Student: What surface does this nanobody cover on its target, the polynucleotide kinase (PNKP) phosphatase domain-containing protein from Candidatus Thorarchaeota archaeon SMTZ-45?

The target sequence is: MATYAVDIDGTLCVEDRDWWKYAEAKPIKRNIAKINRLYREGHTIVLYTSRYEDDREVTAKWMKKHGVNYHRIEFGKFRADFYIDSVAKRPEEL

The starting nanobody is: EVQLVESGGGVVQPGGSLRLSCVASRIIFNAYDFAWYRQTPGNQRDWLATIAVGGHTRYADSVKGRFTVSRDNAKNTVYLQMNSLRPEDTALYYCRDRQYQYWGQGTLVTVSS

Folding the sequences together gives this model.
Amino acid sequence: MATYAVDIDGTLCVEDRDWWKYAEAKPIKRNIAKINRLYREGHTIVLYTSRYEDDREVTAKWMKKHGVNYHRIEFGKFRADFYIDSVAKRPEEL
Amino acid sequence: EVQLVESGGGVVQPGGSLRLSCVASRIIFNAYDFAWYRQTPGNQRDWLATIAVGGHTRYADSVKGRFTVSRDNAKNTVYLQMNSLRPEDTALYYCRDRQYQYWGQGTLVTVSS
């Protein structure tokens, strides 16, 4: 059993830099299915996003609308062009 | 050293209105989005409204239809128009830019029951 830190923009939904469009973000259904499978298998799913705290309500509503299963959302991920991490996975690897 | 100074708070009866102001200094105002929050004793700050540089807005469900956020770029000022005020709106009100995340002293709103 593992803990997965799962990004939102570009991973669960199509990325858009305009925060006012978050409510209507297009879901990436194949990735949502993969995350939901990990959830059903008993893994801990933490959404980890560079979105801001004032996006919490719209983000949580979007997750419910599109059936994303998770344990909590952590806001304030440091925004970078690339992340280098020994345990990083791309969604295609799941 | 960004400074955000809130004002316009006061005591109002239920159903009343207030307009809060937030004057920003030492920031390129036209480059940043701003948000309003409020806090009651013993609780975390609650988000209320956000306004983008281009004027797009989003509201918390608890205040949608009653509160209106606006900005005046010439005055480096963000406003929160609060209508149909309720006792549960009693709180210390803060504004904040989305990037630097500084908190000021806030402005107190009391809605007497």
């Amino acid at each position: 059993m593992a803990t997965y830190a799962v990004d939102i923009d570009g991973t669960l939904c199509v990325e858009d830099r305009d925060w006012w469009k978050y409510a209507e973000a297009k879901p990436i259904k194949r990735n949502i299915a993969k995350i939901n499978r990990l959830y059903r298998e008993g893994h801990t799913i933490v959404l980890y996003t560079s979105r801001y705290e004032d996006d919490r309500e719209v983000t949580a509503k979007w997750m419910k609308k599109h059936g994303v299963n998770y344990h909590r959302i952590e806001f304030g991920k440091f925004r970078a062009d690339f992340y280098i991490d020994s345990v990083a996975k791309r969604p295609e690897e799941l | 050293e960004v400074q955000l100074v809130e004002s316009g708070g006061g005591v109002v009866q239920p159903g009343g209105s207030l307009r809060l102001s937030c004057v920003a200094s030492r920031i390129i105002f036209n480059a940043y989005d701003f948000a309003w929050y409020r806090q009651t004793p013993g609780n975390q700050r609650d988000w209320l409204a956000t306004i983008a540089v281009g004027g797009h807005t989003r509201y918390a469900d608890s205040v949608k239809g009653r509160f209106t956020v606006s900005r005046d770029n010439a005055k480096n000022t963000v406003y929160l128009q609060m209508n149909s005020l309720r006792p549960e709106d009693t709180a210390l009100y803060y504004c904040r830019d989305r990037q630097y995340q500084y908190w000021g002293q806030g402005t107190l709103v009391t809605v007497s029951s």

Tutor: A mostly helical patch, where tryptophans W19 and W20 lie beside acidic D54 and D55. Binder A52 rests against both tryptophans, H56 against W20, and D33 hydrogen-bonds to W19. Binder R58 and R98 each touch W19 and form salt bridges with D54 and D55. Numbering runs sequentially along each chain, without an antibody scheme. All structures and binding effects here are computed estimates, not measurements.

Student: Is the A52->S/Q99->K candidate a weaker or stronger partner?

Tutor: Far weaker, the predictions say. No reliable binding arrangement emerges. Serine puts a hydroxyl beside the target's tryptophans, while lysine adds charge at a CDR3 position with no steady contact. Neither can be blamed separately.

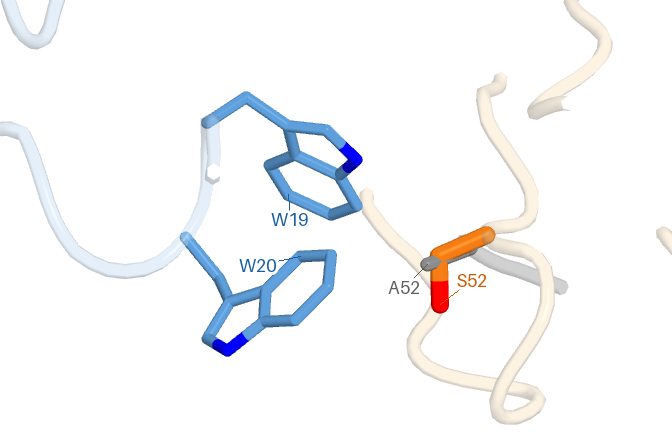
Binder A52->S beside target W19 and W20, with the old side chain gray, the new one orange and target residues blue. Here and below, any dashes link polar atoms that lie close in one sampled model; the text counts only contacts that most of the models share.

Student: Does I51->V/A52->S outperform the current lead, our starting design?

Tutor: No, it is predicted to underperform. In CDR2, V51 grazes target W19 as isoleucine does, and S52 still meets both tryptophans. Binder K64 now approaches target K61, and repulsion between those positive charges may contribute.

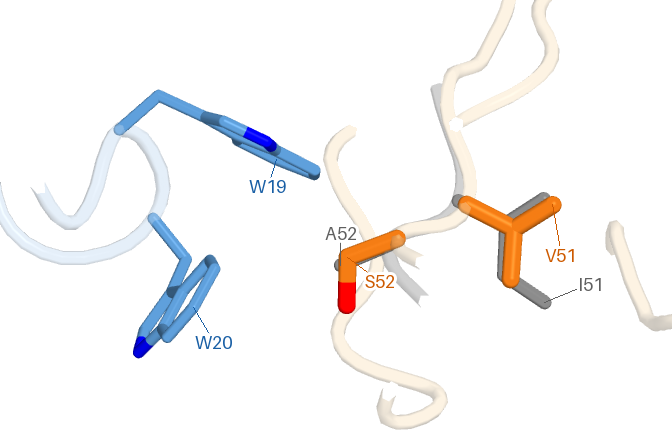
Binder I51->V/A52->S near target W19 and W20.

Student: Is R58->N/R98->K better, worse or the same?

Tutor: Predicted to be much worse, with no dependable pose. Both arginines, in CDR2 and CDR3, pair with target D54 and D55. Asparagine is short and neutral, and lysine keeps the charge but lacks arginine's flat, hydrogen-bonding tip. Either could matter.

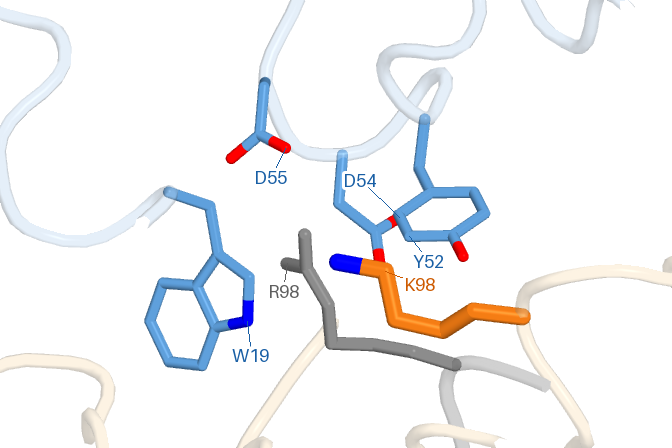
Binder R98->K with target W19, Y52, D54 and D55.

Student: Where does I51->V alone land relative to the current lead?

Tutor: On par, as modelled. Either side chain only brushes target W19, so trimming one carbon seems to matter little. The starting design stays.

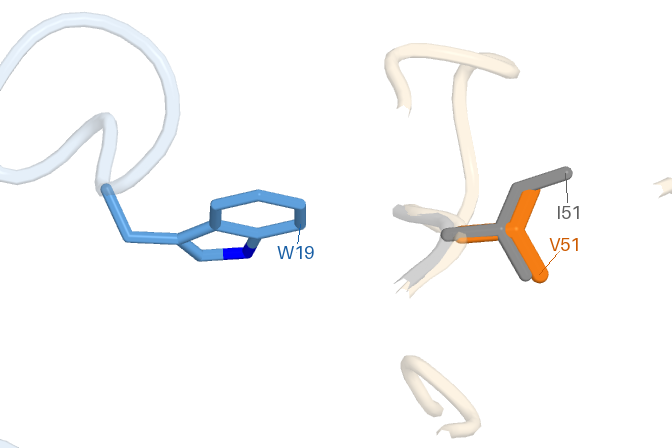
Binder I51->V near target W19.

Student: Suppose we swap in I28->D/A52->S. Is that an upgrade?

Tutor: Yes, a predicted upgrade, and both edits carry forward. Position 28 in CDR1 has no lasting target contact before or after, and S52 retains alanine's packing against W19 and W20. The contacts don't explain the gain, but serine is evidently acceptable in this combination.

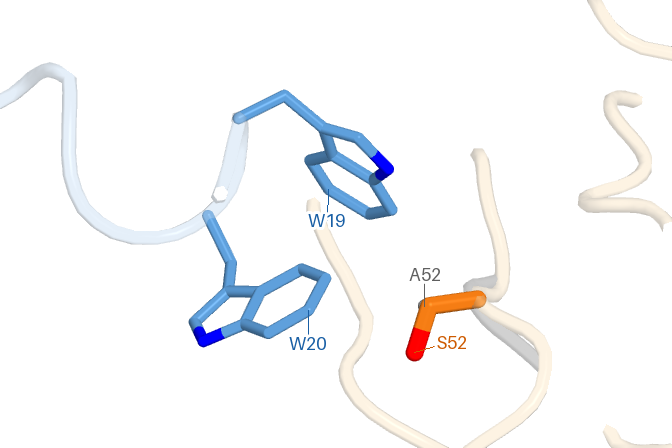
Binder A52->S against target W19 and W20.

Student: Does Y32->N/I51->V make a weaker or stronger partner?

Tutor: Stronger, by prediction, so it becomes the current lead. Neither residue at CDR1 position 32 steadily touches the target, and V51 still skims W19. Elsewhere, binder Y37 gains a hydrogen bond to target D54's backbone, Q101 settles against target Y52, and R98 gains a backbone hydrogen bond with that tyrosine. Since I51->V alone is neutral earlier, Y32->N may be helping indirectly, though it is never tried alone.

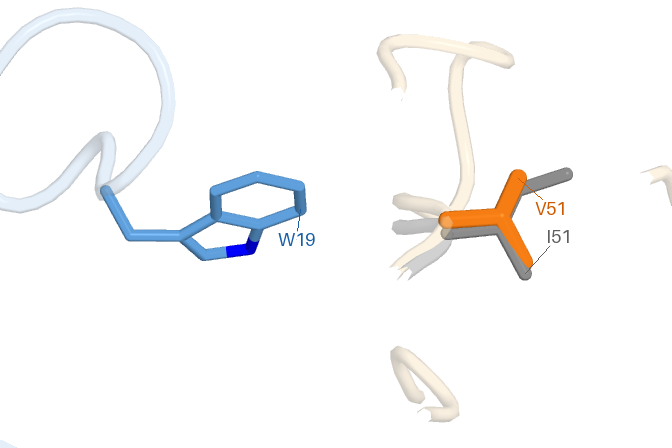
Binder I51->V beside target W19.

Student: Does A35->Y/R58->A outperform the current lead?

Tutor: No, it falls far short in the predictions, lacking a credible pose. Alanine cannot supply R58's salt bridges or its hydrogen bonds to the backbone of target W19 and D54. Tyrosine also adds bulk where binder A35 only just reaches D54, so crowding is possible too.

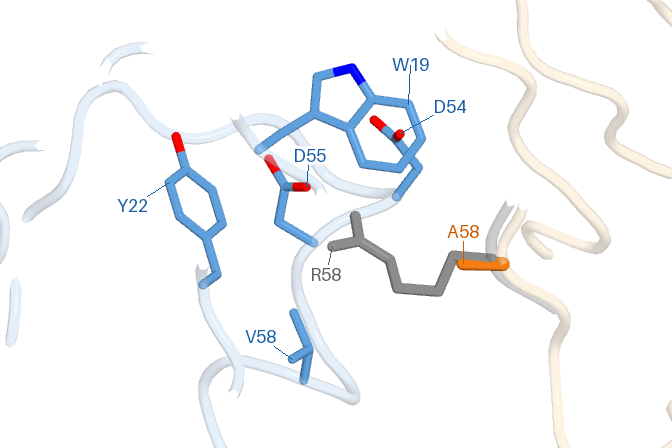
Binder R58->A, laid onto the earlier design's pose, with target W19, Y22, D54, D55 and V58.

Student: Is Q99->K alone better, worse or the same?

Tutor: Better, as computed, and it joins the current lead. Lysine, like glutamine here, scarcely touches target Y52, and binder R98 loses its backbone hydrogen bond to that residue. Extra positive charge may suit the acidic patch, but no new contact shows this. Both edits of the first candidate are now in the lead, so their effects seem to depend on context.

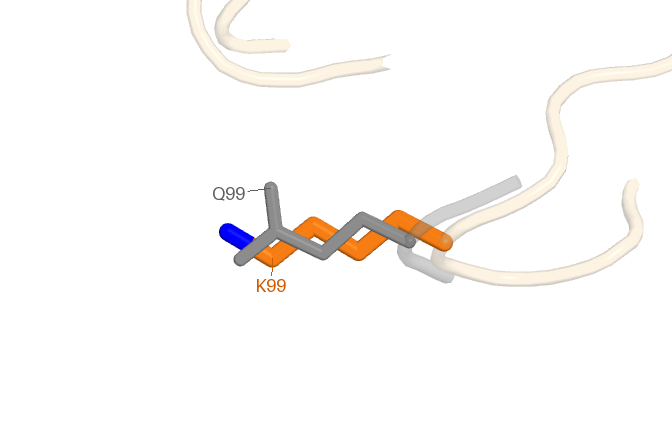
Binder Q99->K, with no target residue close enough to be drawn.

Student: Where does H56->Q land?

Tutor: About level in predicted binding, so histidine stays. In the current lead, this CDR2 residue both packs against target W20 and hydrogen-bonds to it. Glutamine keeps only the packing, suggesting that the hydrogen bond is dispensable.

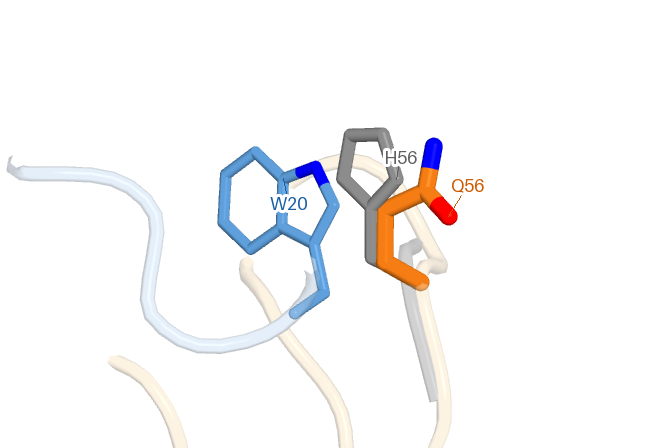
Binder H56->Q against target W20.

Student: Would swapping in A35->F/T57->V be an upgrade?

Tutor: No, a steep predicted downgrade, with no settled pose. Binder A35 lightly touches target D54, and T57 lightly touches W19. A greasy ring may crowd the aspartate, as tyrosine might, but valine also removes threonine's hydroxyl, so the cause is unresolved.

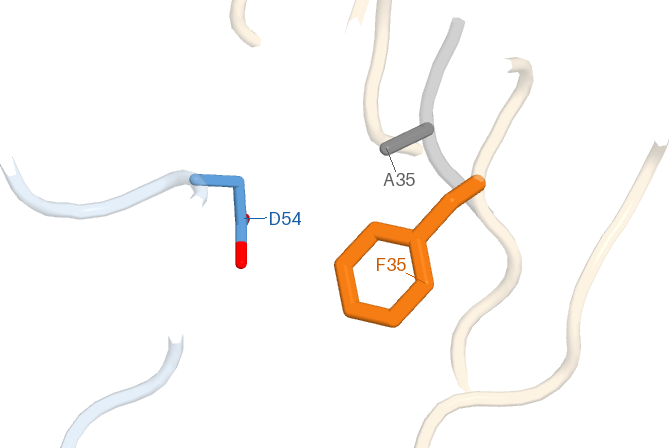
Binder A35->F near target D54.

Student: Is H56->V/R98->E a weaker or stronger partner?

Tutor: Much weaker, it appears from the modelling, which finds no convincing complex. Glutamate puts negative charge where R98 pairs with target D54 and D55, making repulsion likely. Valine also gives up histidine's ring and hydrogen bonding at W20.

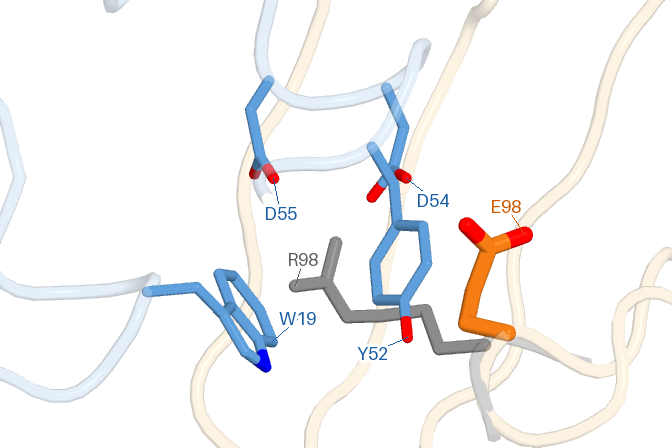
Binder R98->E, laid onto the earlier design's pose, with target W19, Y52, D54 and D55.

Student: Does V51->T/R96->Y outperform the current lead?

Tutor: No, it is expected to underperform badly. T51 still grazes target W19, but CDR3 position 96 loses its faint touch on E53. Binder Q101 leaves target Y52, while R98 gains packing on D54. Removing positive charge near an acid, or making position 51 polar, could be costly, though these small contact changes hardly explain the size of the drop.

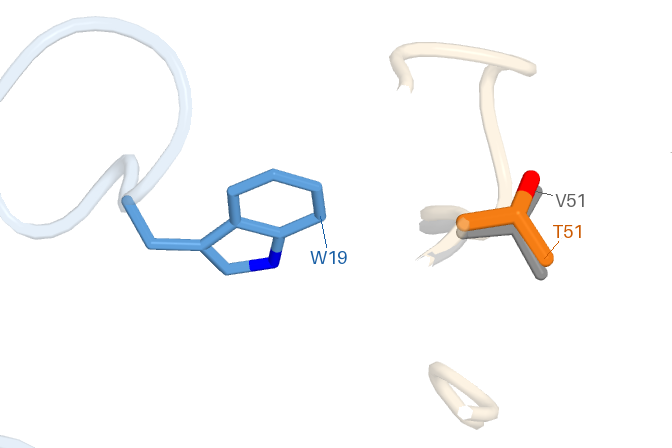
Binder V51->T near target W19.

Student: Is V51->W/T57->I better, worse or the same?

Tutor: Far worse by prediction, and the placement becomes uncertain. Both original residues have only marginal contact with target W19. Position 51 usually points into a nanobody's core, so tryptophan might distort CDR2, while isoleucine removes the hydroxyl at 57.

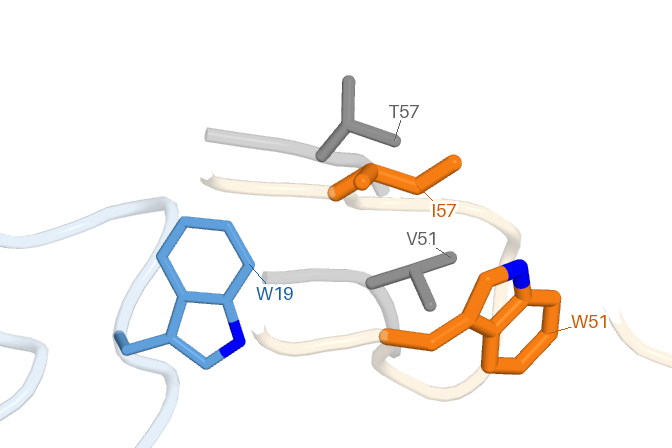
Binder V51->W/T57->I near target W19.

Student: Where does H56->V/R58->M land?

Tutor: Below the current lead, as predicted. V56 still packs on target W20, without the hydrogen bond. M58 keeps contact with target W19 and V58 but loses arginine's salt bridges and backbone hydrogen bonds. Methionine seems to imitate only the greasy stem of arginine, although valine may share the blame.

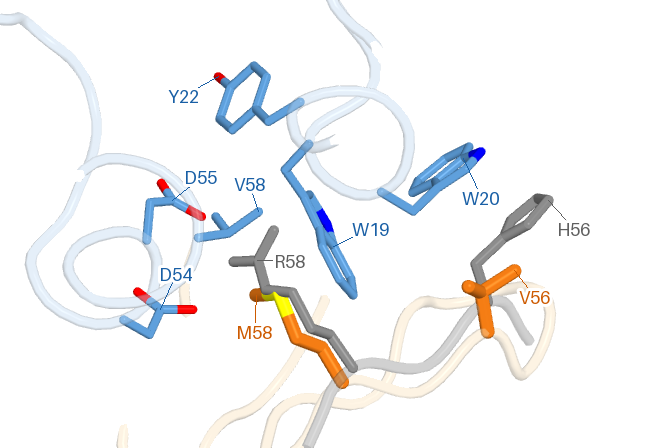
Binder H56->V/R58->M with target W19, W20, Y22, D54, D55 and V58.

Student: Suppose we swap in V51->I/R98->G. An upgrade?

Tutor: No, a large computed downgrade, without a trustworthy pose. Isoleucine restores the starting residue near target W19, an exchange that is neutral earlier. Glycine is the likelier cause, since it has no side chain to pack on target W19 and Y52 or pair with D54 and D55.

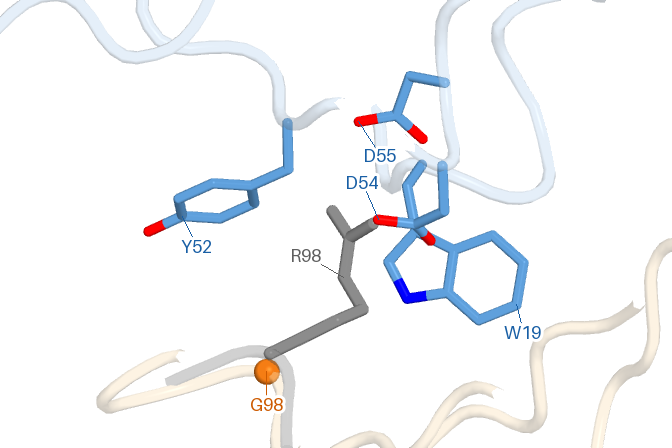
Binder R98->G, laid onto the earlier design's pose, with target W19, Y52, D54 and D55.

Student: Is R58->Y a weaker or stronger partner?

Tutor: Far weaker in the predictions. Tyrosine keeps only the packing against target V58, losing the W19 contact, the salt bridges and the backbone hydrogen bonds. Binder H56 also loses its hydrogen bond to W20. This lone edit shows arginine's importance most directly, and a rigid, neutral ring apparently cannot match its reach or charge.

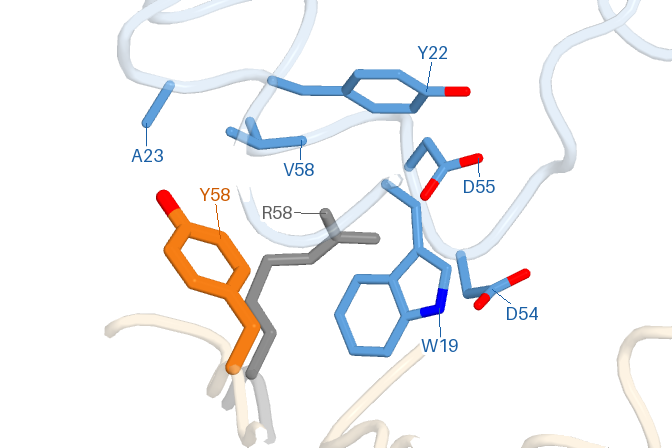
Binder R58->Y with target W19, Y22, A23, D54, D55 and V58.

Student: Does S52->V/H56->F outperform the current lead?

Tutor: No, it is predicted to do much worse, with no well-defined pose. Binder S52 nestles against both target tryptophans and H56 against W20. Larger, greasier replacements might seem suited to those rings, but they may overfill the space, and both remove a polar group.

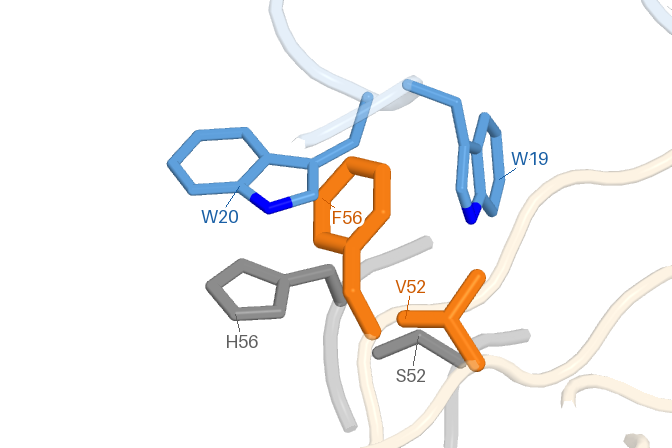
Binder S52->V/H56->F beside target W19 and W20.

Student: Which design comes out best, and what does this target want?

Tutor: The one carrying I28->D/Y32->N/I51->V/A52->S/Q99->K, which is predicted to bind far better than the start, with a confidently modelled interface.

Its sequence is: EVQLVESGGGVVQPGGSLRLSCVASRIDFNANDFAWYRQTPGNQRDWLATVSVGGHTRYADSVKGRFTVSRDNAKNTVYLQMNSLRPEDTALYYCRDRKYQYWGQGTLVTVSS

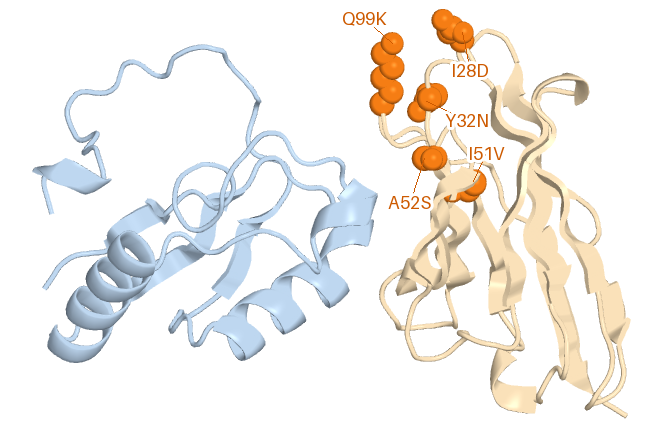
The final complex, with the target pale blue, the binder pale orange and side chains that differ from the start as orange spheres.

Tutor: The predictions favor arginine at binder positions 58 and 98, packing on target W19 while pairing with D54 and D55. The evidence is firmest for 58, since 98 only changes alongside other edits. At the tryptophans, they favor a small residue at 52 and histidine or glutamine at 56.

Binder D33 and T50 also engage target W19, while Y37, W47 and T50 hold D54. Binder Q101 covers target Y52, and D61 pairs with target K61 despite lying near acidic E57. These supporting positions go untested. D28, N32 and K99 belong to the favored combination despite making little or no contact.

The predictions argue against replacing either arginine. Candidates with aromatic rings at 35, 51 or 96, hydrophobic residues at 57, or greasier residues at both 52 and 56 also fare poorly, though each warning comes from paired edits.